Researcher: The target is an HPt domain-containing protein from Vibrio: MIDLTHFWNAADHDPVLAQQLAEMYIDTVQQTAAQVDDALNNDDRHMICELVHRLKGSTAILGFSQQQSTLDELYQYSKSATMIELTSMPHDIQTLLSPILDRLRREFTE

The starting nanobody, numbered sequentially along its chain, is: DVQLVESGGGLVQPGGSLRLSCAASESISSINIMAWYRQGPGEQRELVAVIDPDDPPSYADSVKGRFTISRDNAKNMVYLLMSNLRPEDTAVYYCNRFYGRPWGQGTQVTVSS

The predicted pose of the binder on its target:
């Protein structure tokens, strides 16, 4: 089960802020996957790398440190893989982060 | 490079179960993140499950609740237990370290009545 201790610290133990951060993060992940898909259609590796890098930062700010290592591996992959290999990345981003997303939805938006 | 050999695939009816195995040629204890992928006919390879020793496993939405990834470092094995199988699970299944290379031959799973 995803530990929310650091997330609550990031939310300053404020339930209203926690809900807002959870909703913003869920939206950020969905938008990032869509933006990676757009960057793939434009053959834009630099944008893909930037989007993954920003997602790492957003996830770290909210205290999900273990997903940081898998996101770092994804970031390294975005720099070295072929554009054909990267076509699965929008799916892979959502799969990788699904434990966080499911936990936040269950806790704050249901 | 660690070589990974997938096995345990086969033909199974809808609702059935299979356990896939992935044997490593060397110790996998130093490899933190292992994964199963699959590639259906005419589709790109997609991530199905990820196992990190320190976190709960991650699963694609399409298999959540039906598949279980596990690893046994002492035996150099990674497993995928698949239950309540559906025709759309038909694919070649591959094991690898997270975004690793090279890919093995995979193991074919066919779900058909």
């Amino acid at each position: 089960m995803i530990d929310l201790t650091h997330f609550w610290n990031a939310a300053d133990h404020d339930p209203v802020l926690a809900q807002q951060l959870a909703e913003m993060y869920i939206d950020t992940v969905q938008q990032t996957a869509a933006q990676v898909d757009d960057a793939l259609n434009n053959d834009d590796r630099h944008m893909i790398c930037e989007l993954v890098h920003r997602l790492k930062g957003s996830t770290a700010i909210l205290g999900f440190s273990q997903q940081q290592s898998t996101l770092d591996e994804l970031y390294q992959y975005s720099k070295s893989a072929t554009m054909i290999e990267l076509t699965s990345m929008p799916h892979d981003i959502q799969t990788l982060l699904s434990p966080i997303l499911d936990r936040l939805r269950r806790e704050f938006t249901e | 490079d660690v070589q990974l050999v997938e096995s345990g695939g086969g033909l199974v009816q809808p609702g059935g179960s299979l356990r896939l195995s992935c044997a490593a040629s060397e110790s996998i204890s130093s490899i933190n993140i292992m994964a199963w992928y699959r590639q259906g006919p005419g589709e790109q390879r997609e991530l199905v499950a990820v196992i990190d020793p320190d976190d709960p496993p991650s699963y694609a939405d399409s298999v959540k609740g039906r598949f279980t990834i596990s690893r046994d470092n002492a035996k150099n094995m990674v497993y995928l237990l698949m239950s309540n199988l559906r025709p759309e699970d038909t694919a070649v299944y591959y094991c690898n370290r997270f975004y690793g290379r090279p890919w093995g031959q995979g193991t074919q799973v066919t779900v058909s009545s």

How does it sit?

Modeller: It lies against a mostly helical surface. Its CDR3 meets the target around L74, Y77 and E85, while CDR2 reaches M1, Q66 and L96. The framework joins in, with L47 against target D92 and T95, and K64 paired with target D102. These structures, and every change in binding, are predictions rather than measurements.

Researcher: Binder Y99, in CDR3, packs against target L74 and Y77 and hydrogen-bonds to D92. Does Y99->S give the target a stronger partner?

Modeller: No, a weaker one is predicted, with no reliable pose. Serine keeps a hydroxyl but probably lacks the reach and the packing surface of tyrosine.

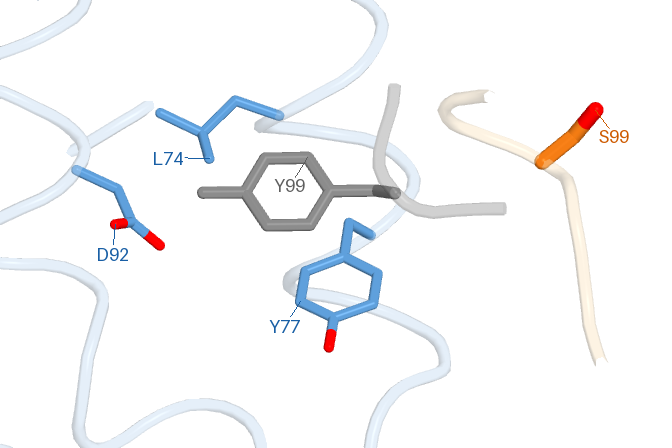
Y99->S laid onto the earlier pose near L74, Y77 and D92, with the old side chain gray, the new one orange and target residues blue. Dashes in these pictures mark polar contacts in a single prediction; the text follows the consensus of the predictions, so the two can differ.

Researcher: Next door, binder F98 rests on target T70, E73 and L96. True or false: F98->N changes binding very little.

Modeller: False; predicted binding deteriorates, and the placement becomes uncertain. A small polar amide is probably a poor cover for the greasy L96.

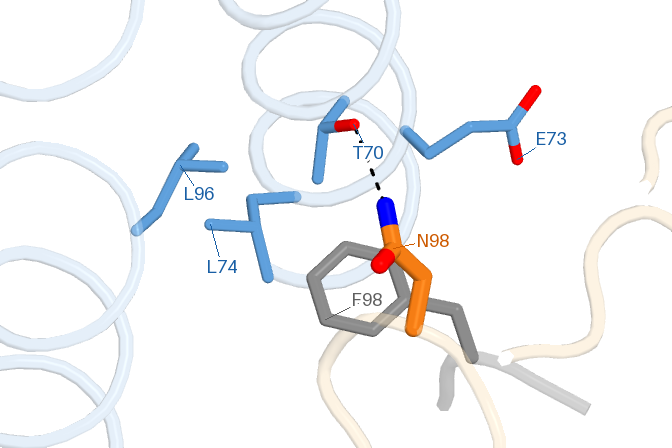
F98->N beside target T70, E73, L74 and L96.

Researcher: What does Y99->R do, replacing the ring that lies on target L74 and Y77?

Modeller: It weakens modelled binding and leaves no dependable pose. Arginine could in principle pair with target D92, but a flexible, charged chain seems a poor substitute for the ring.

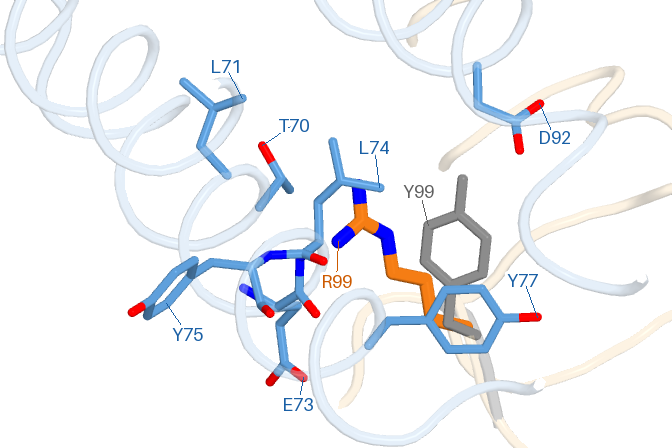
Y99->R laid onto the earlier pose, with target residues including L74, Y77 and D92.

Researcher: Binder P56, in CDR2, touches target M1. Would switching to the P56->R mutant improve our hit?

Modeller: No, it is a predicted setback, without a clear docking position. Proline is compact and restrains the backbone, so a long side chain may loosen the loop or crowd the target's N-terminus.

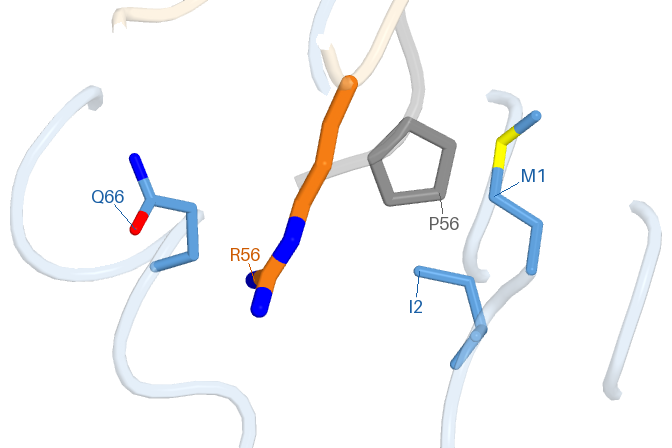
P56->R near target M1, I2 and Q66.

Researcher: Binder R101, in CDR3, forms a salt bridge with target E85. Does R101->F make a stronger partner?

Modeller: No, the prediction is a weaker one, and the pose is unsettled. Phenylalanine offers the glutamate no complementary charge, which is the likely cost.

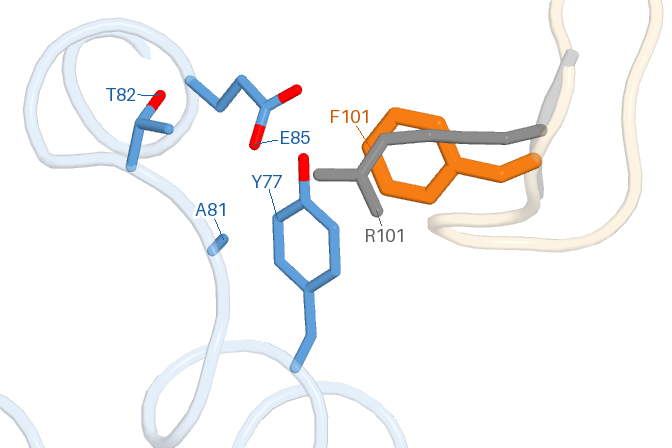
R101->F near target Y77, A81, T82 and E85.

Researcher: True or false: R101->P, replacing that same partner of target E85, makes little difference.

Modeller: False; binding is expected to deteriorate, with no trustworthy pose. Proline cannot form the salt bridge either, and may also bend the loop unfavorably.

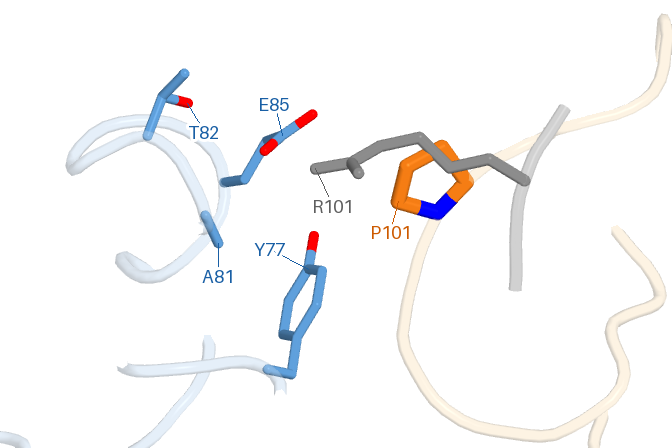
R101->P with target Y77, A81, T82 and E85.

Researcher: Binder D54, in CDR2, has no steady contact with the target. What does D54->L do?

Modeller: It weakens computed binding, and the nanobody has no well-defined placement. The contacts don't explain this. Aspartate may help shape the turn or suit a position exposed to water.

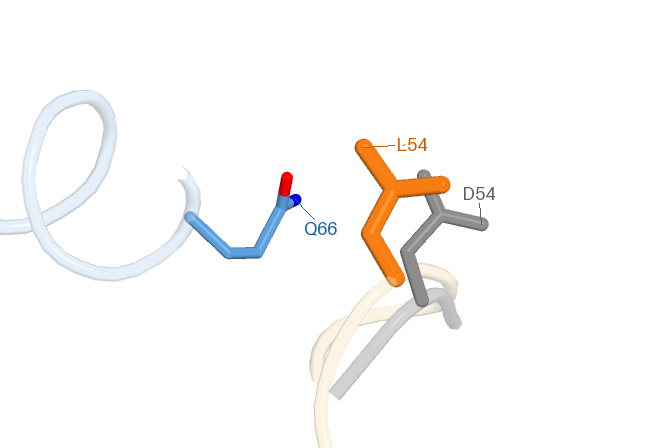
D54->L laid onto the earlier pose near target Q66.

Researcher: Binder D52, also in CDR2, only grazes target S69 and T70. Would swapping to D52->T improve on the working design?

Modeller: Yes, a predicted improvement, so this mutant becomes the working design. T52 just brushes T70, but the interface shifts. Binder I33 gains target E73, F98 trades T70 for L74, and binder E46 leaves target H91. Removing a negative charge from a face that meets an acidic surface may help, though the contacts give no clear cause.

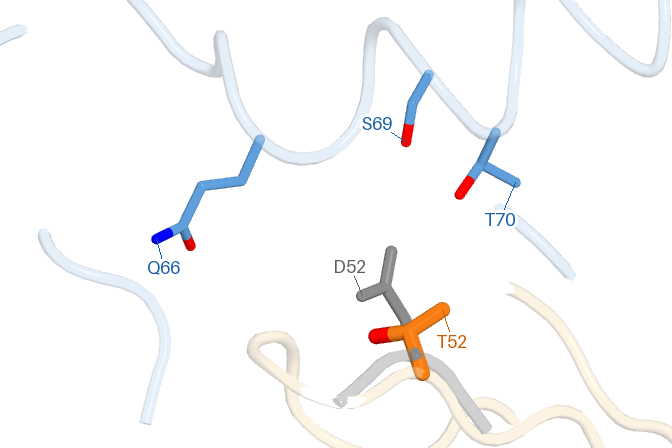
D52->T near target Q66, S69 and T70.

Researcher: With T52 in place, binder P53 makes no lasting target contact. Does P53->I give a stronger partner?

Modeller: No, a roughly equivalent one in the prediction. Isoleucine finds no steady contact either, so its hydrophobic surface probably goes unused. The working design keeps P53.

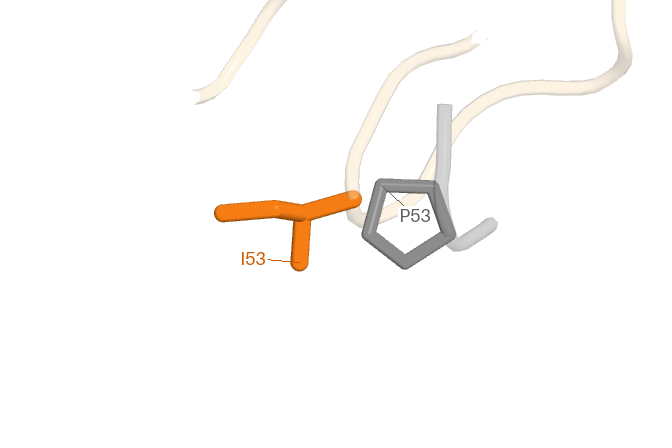
P53->I, with no target residue close enough to be drawn.

Researcher: Binder F98 now packs against target L74 and L96. True or false: F98->W changes binding very little.

Modeller: False; predicted binding deteriorates sharply, and no convincing pose emerges. Tryptophan is hydrophobic enough, but its double ring is probably too large for the space.

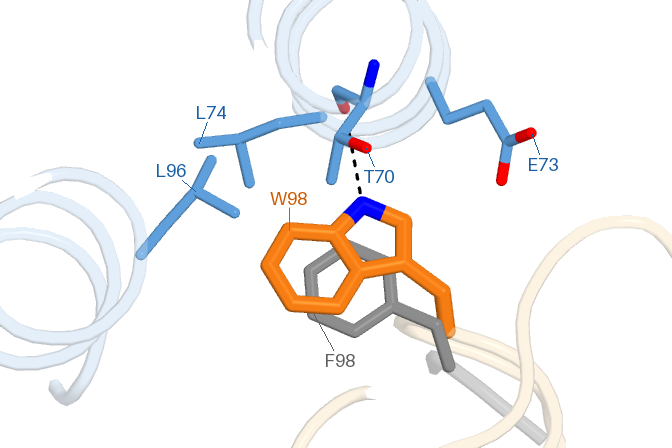
F98->W among target T70, E73, L74 and L96.

Researcher: What does D54->V do, where the binder's aspartate has no steady target contact?

Modeller: It greatly weakens modelled binding and leaves the pose uncertain. Again, no lost contact accounts for it. Like leucine, valine puts a hydrophobic group in a turn that may depend on aspartate's polarity or backbone preferences.

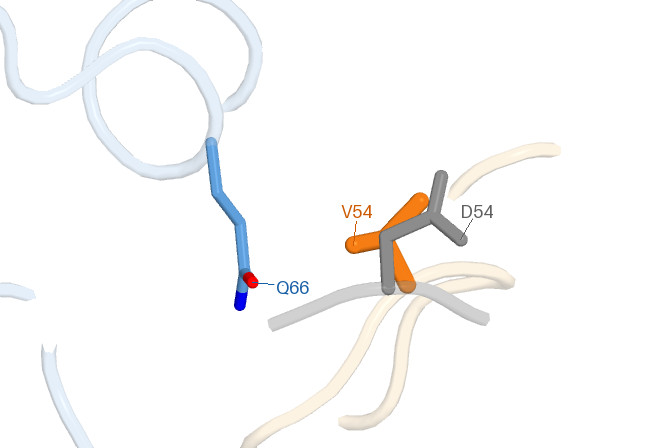
D54->V near target Q66.

Researcher: Binder Y59, in CDR2, hydrogen-bonds through its backbone to target S98. Would moving to Y59->H improve our hit?

Modeller: No, it is predicted to be a lateral change, so Y59 stays. H59 keeps the bond, and binder Y99 adds packing against target D92. A backbone contact can survive a side-chain swap, which probably explains the tolerance.

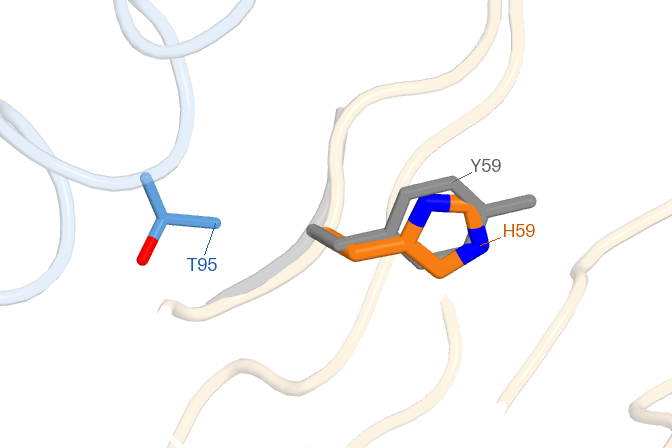
Y59->H near target T95.

Researcher: Binder R101 still pairs with target E85. Does R101->N give a stronger partner than the working design?

Modeller: No, a weaker one is expected, with no secure placement. Asparagine is polar but short and neutral. Together with phenylalanine and proline, it suggests that this position needs charge and reach.

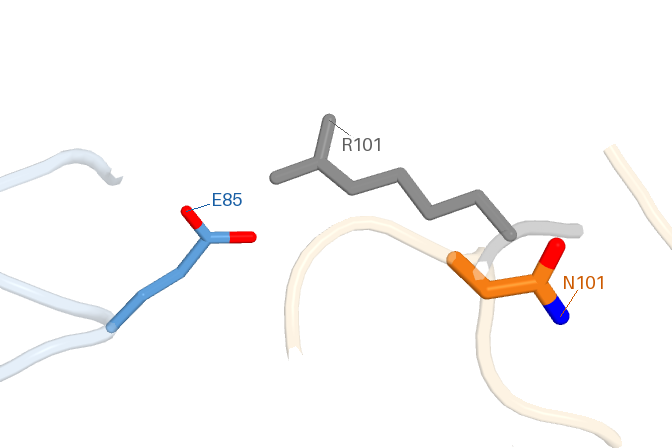
R101->N beside target E85.

Researcher: Binder Y99 lies against target Y77 and hydrogen-bonds to D92. True or false: Y99->V hardly changes binding.

Modeller: False; computed binding falls steeply, and the pose is unreliable. Valine has neither ring nor hydroxyl. Serine, arginine and valine each seem to offer only part of what tyrosine supplies.

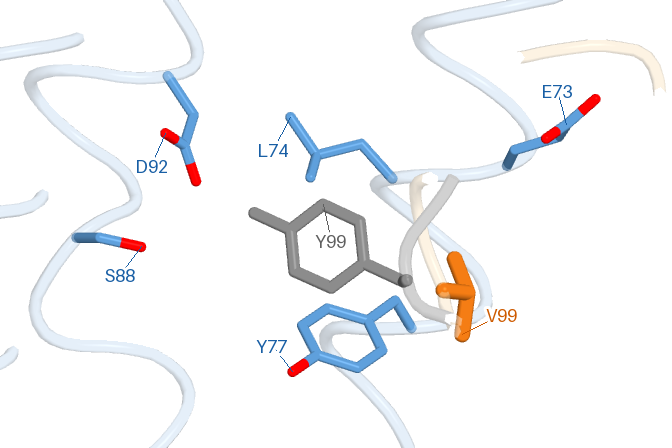
Y99->V among target E73, L74, Y77, S88 and D92.

Researcher: In the working design, binder P56 touches target I2. What does P56->Y do?

Modeller: It weakens predicted binding by a large margin, with no clear pose. As with arginine, added bulk or the loss of proline's rigidity could be responsible, and these mutants cannot separate the two.

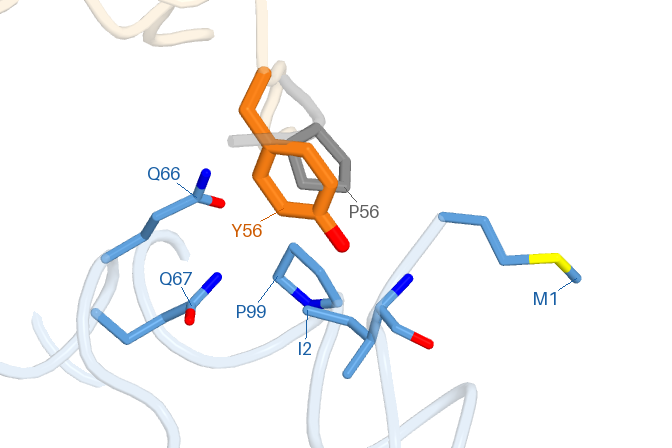
P56->Y near target M1, I2, Q66, Q67 and P99.

Researcher: Binder F98 sits against target L74 and L96. Would swapping the working design for the F98->L mutant improve our hit?

Modeller: Yes, a large predicted improvement, and the mutation is kept. L98 packs on target T70, E73 and L96. Binder I33 shifts from target E73 to S69, binder D55 gains a hydrogen bond to target Q67, and Y99 gains packing on E73. Leucine stays hydrophobic, unlike asparagine, and is smaller than phenylalanine or tryptophan, so it probably lets the surrounding loops settle more closely.

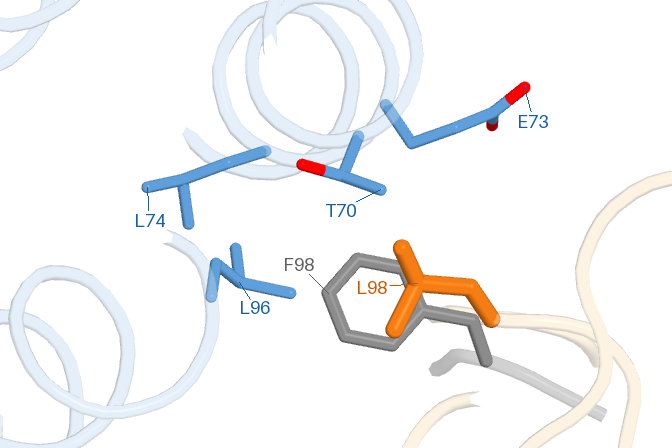
F98->L among target T70, E73, L74 and L96.

Researcher: Which design comes out best overall?

Modeller: The one carrying D52->T and F98->L, with a confidently modelled interface and far better predicted binding than the start: DVQLVESGGGLVQPGGSLRLSCAASESISSINIMAWYRQGPGEQRELVAVITPDDPPSYADSVKGRFTISRDNAKNMVYLLMSNLRPEDTAVYYCNRLYGRPWGQGTQVTVSS

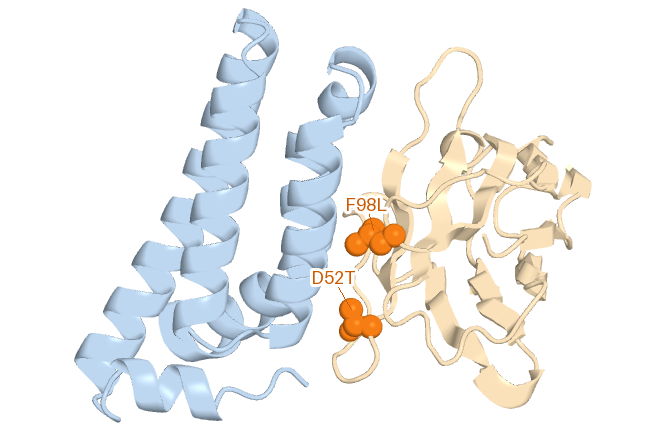
The whole final complex, with the target pale blue, the binder pale orange and the side chains changed from the start as orange spheres.

Researcher: What does this target want from a binder?

Modeller: The predictions favor a medium-sized hydrophobic side chain at binder position 98, against target T70, E73 and L96. Leucine does best, while polar asparagine and bulky tryptophan both fall short of phenylalanine. At 99 they favor tyrosine, packing on target L74 and Y77 and hydrogen-bonding to D92. At 101 they favor arginine, pairing with target E85.

In CDR2, they favor threonine over aspartate at 52, aspartate at 54 and proline at 56. In the final model T52 and D54 both touch target Q66, and P56 meets M1 and I2. Positions 53 and 59 each tolerate the substitution tried, without gain. Binder Q44, L47, S58 and K64 also support the modelled interface, though no mutant tests them.

By these predictions, avoid giving up the ring at 99 or the charge at 101, placing large side chains at 56, or making 54 hydrophobic.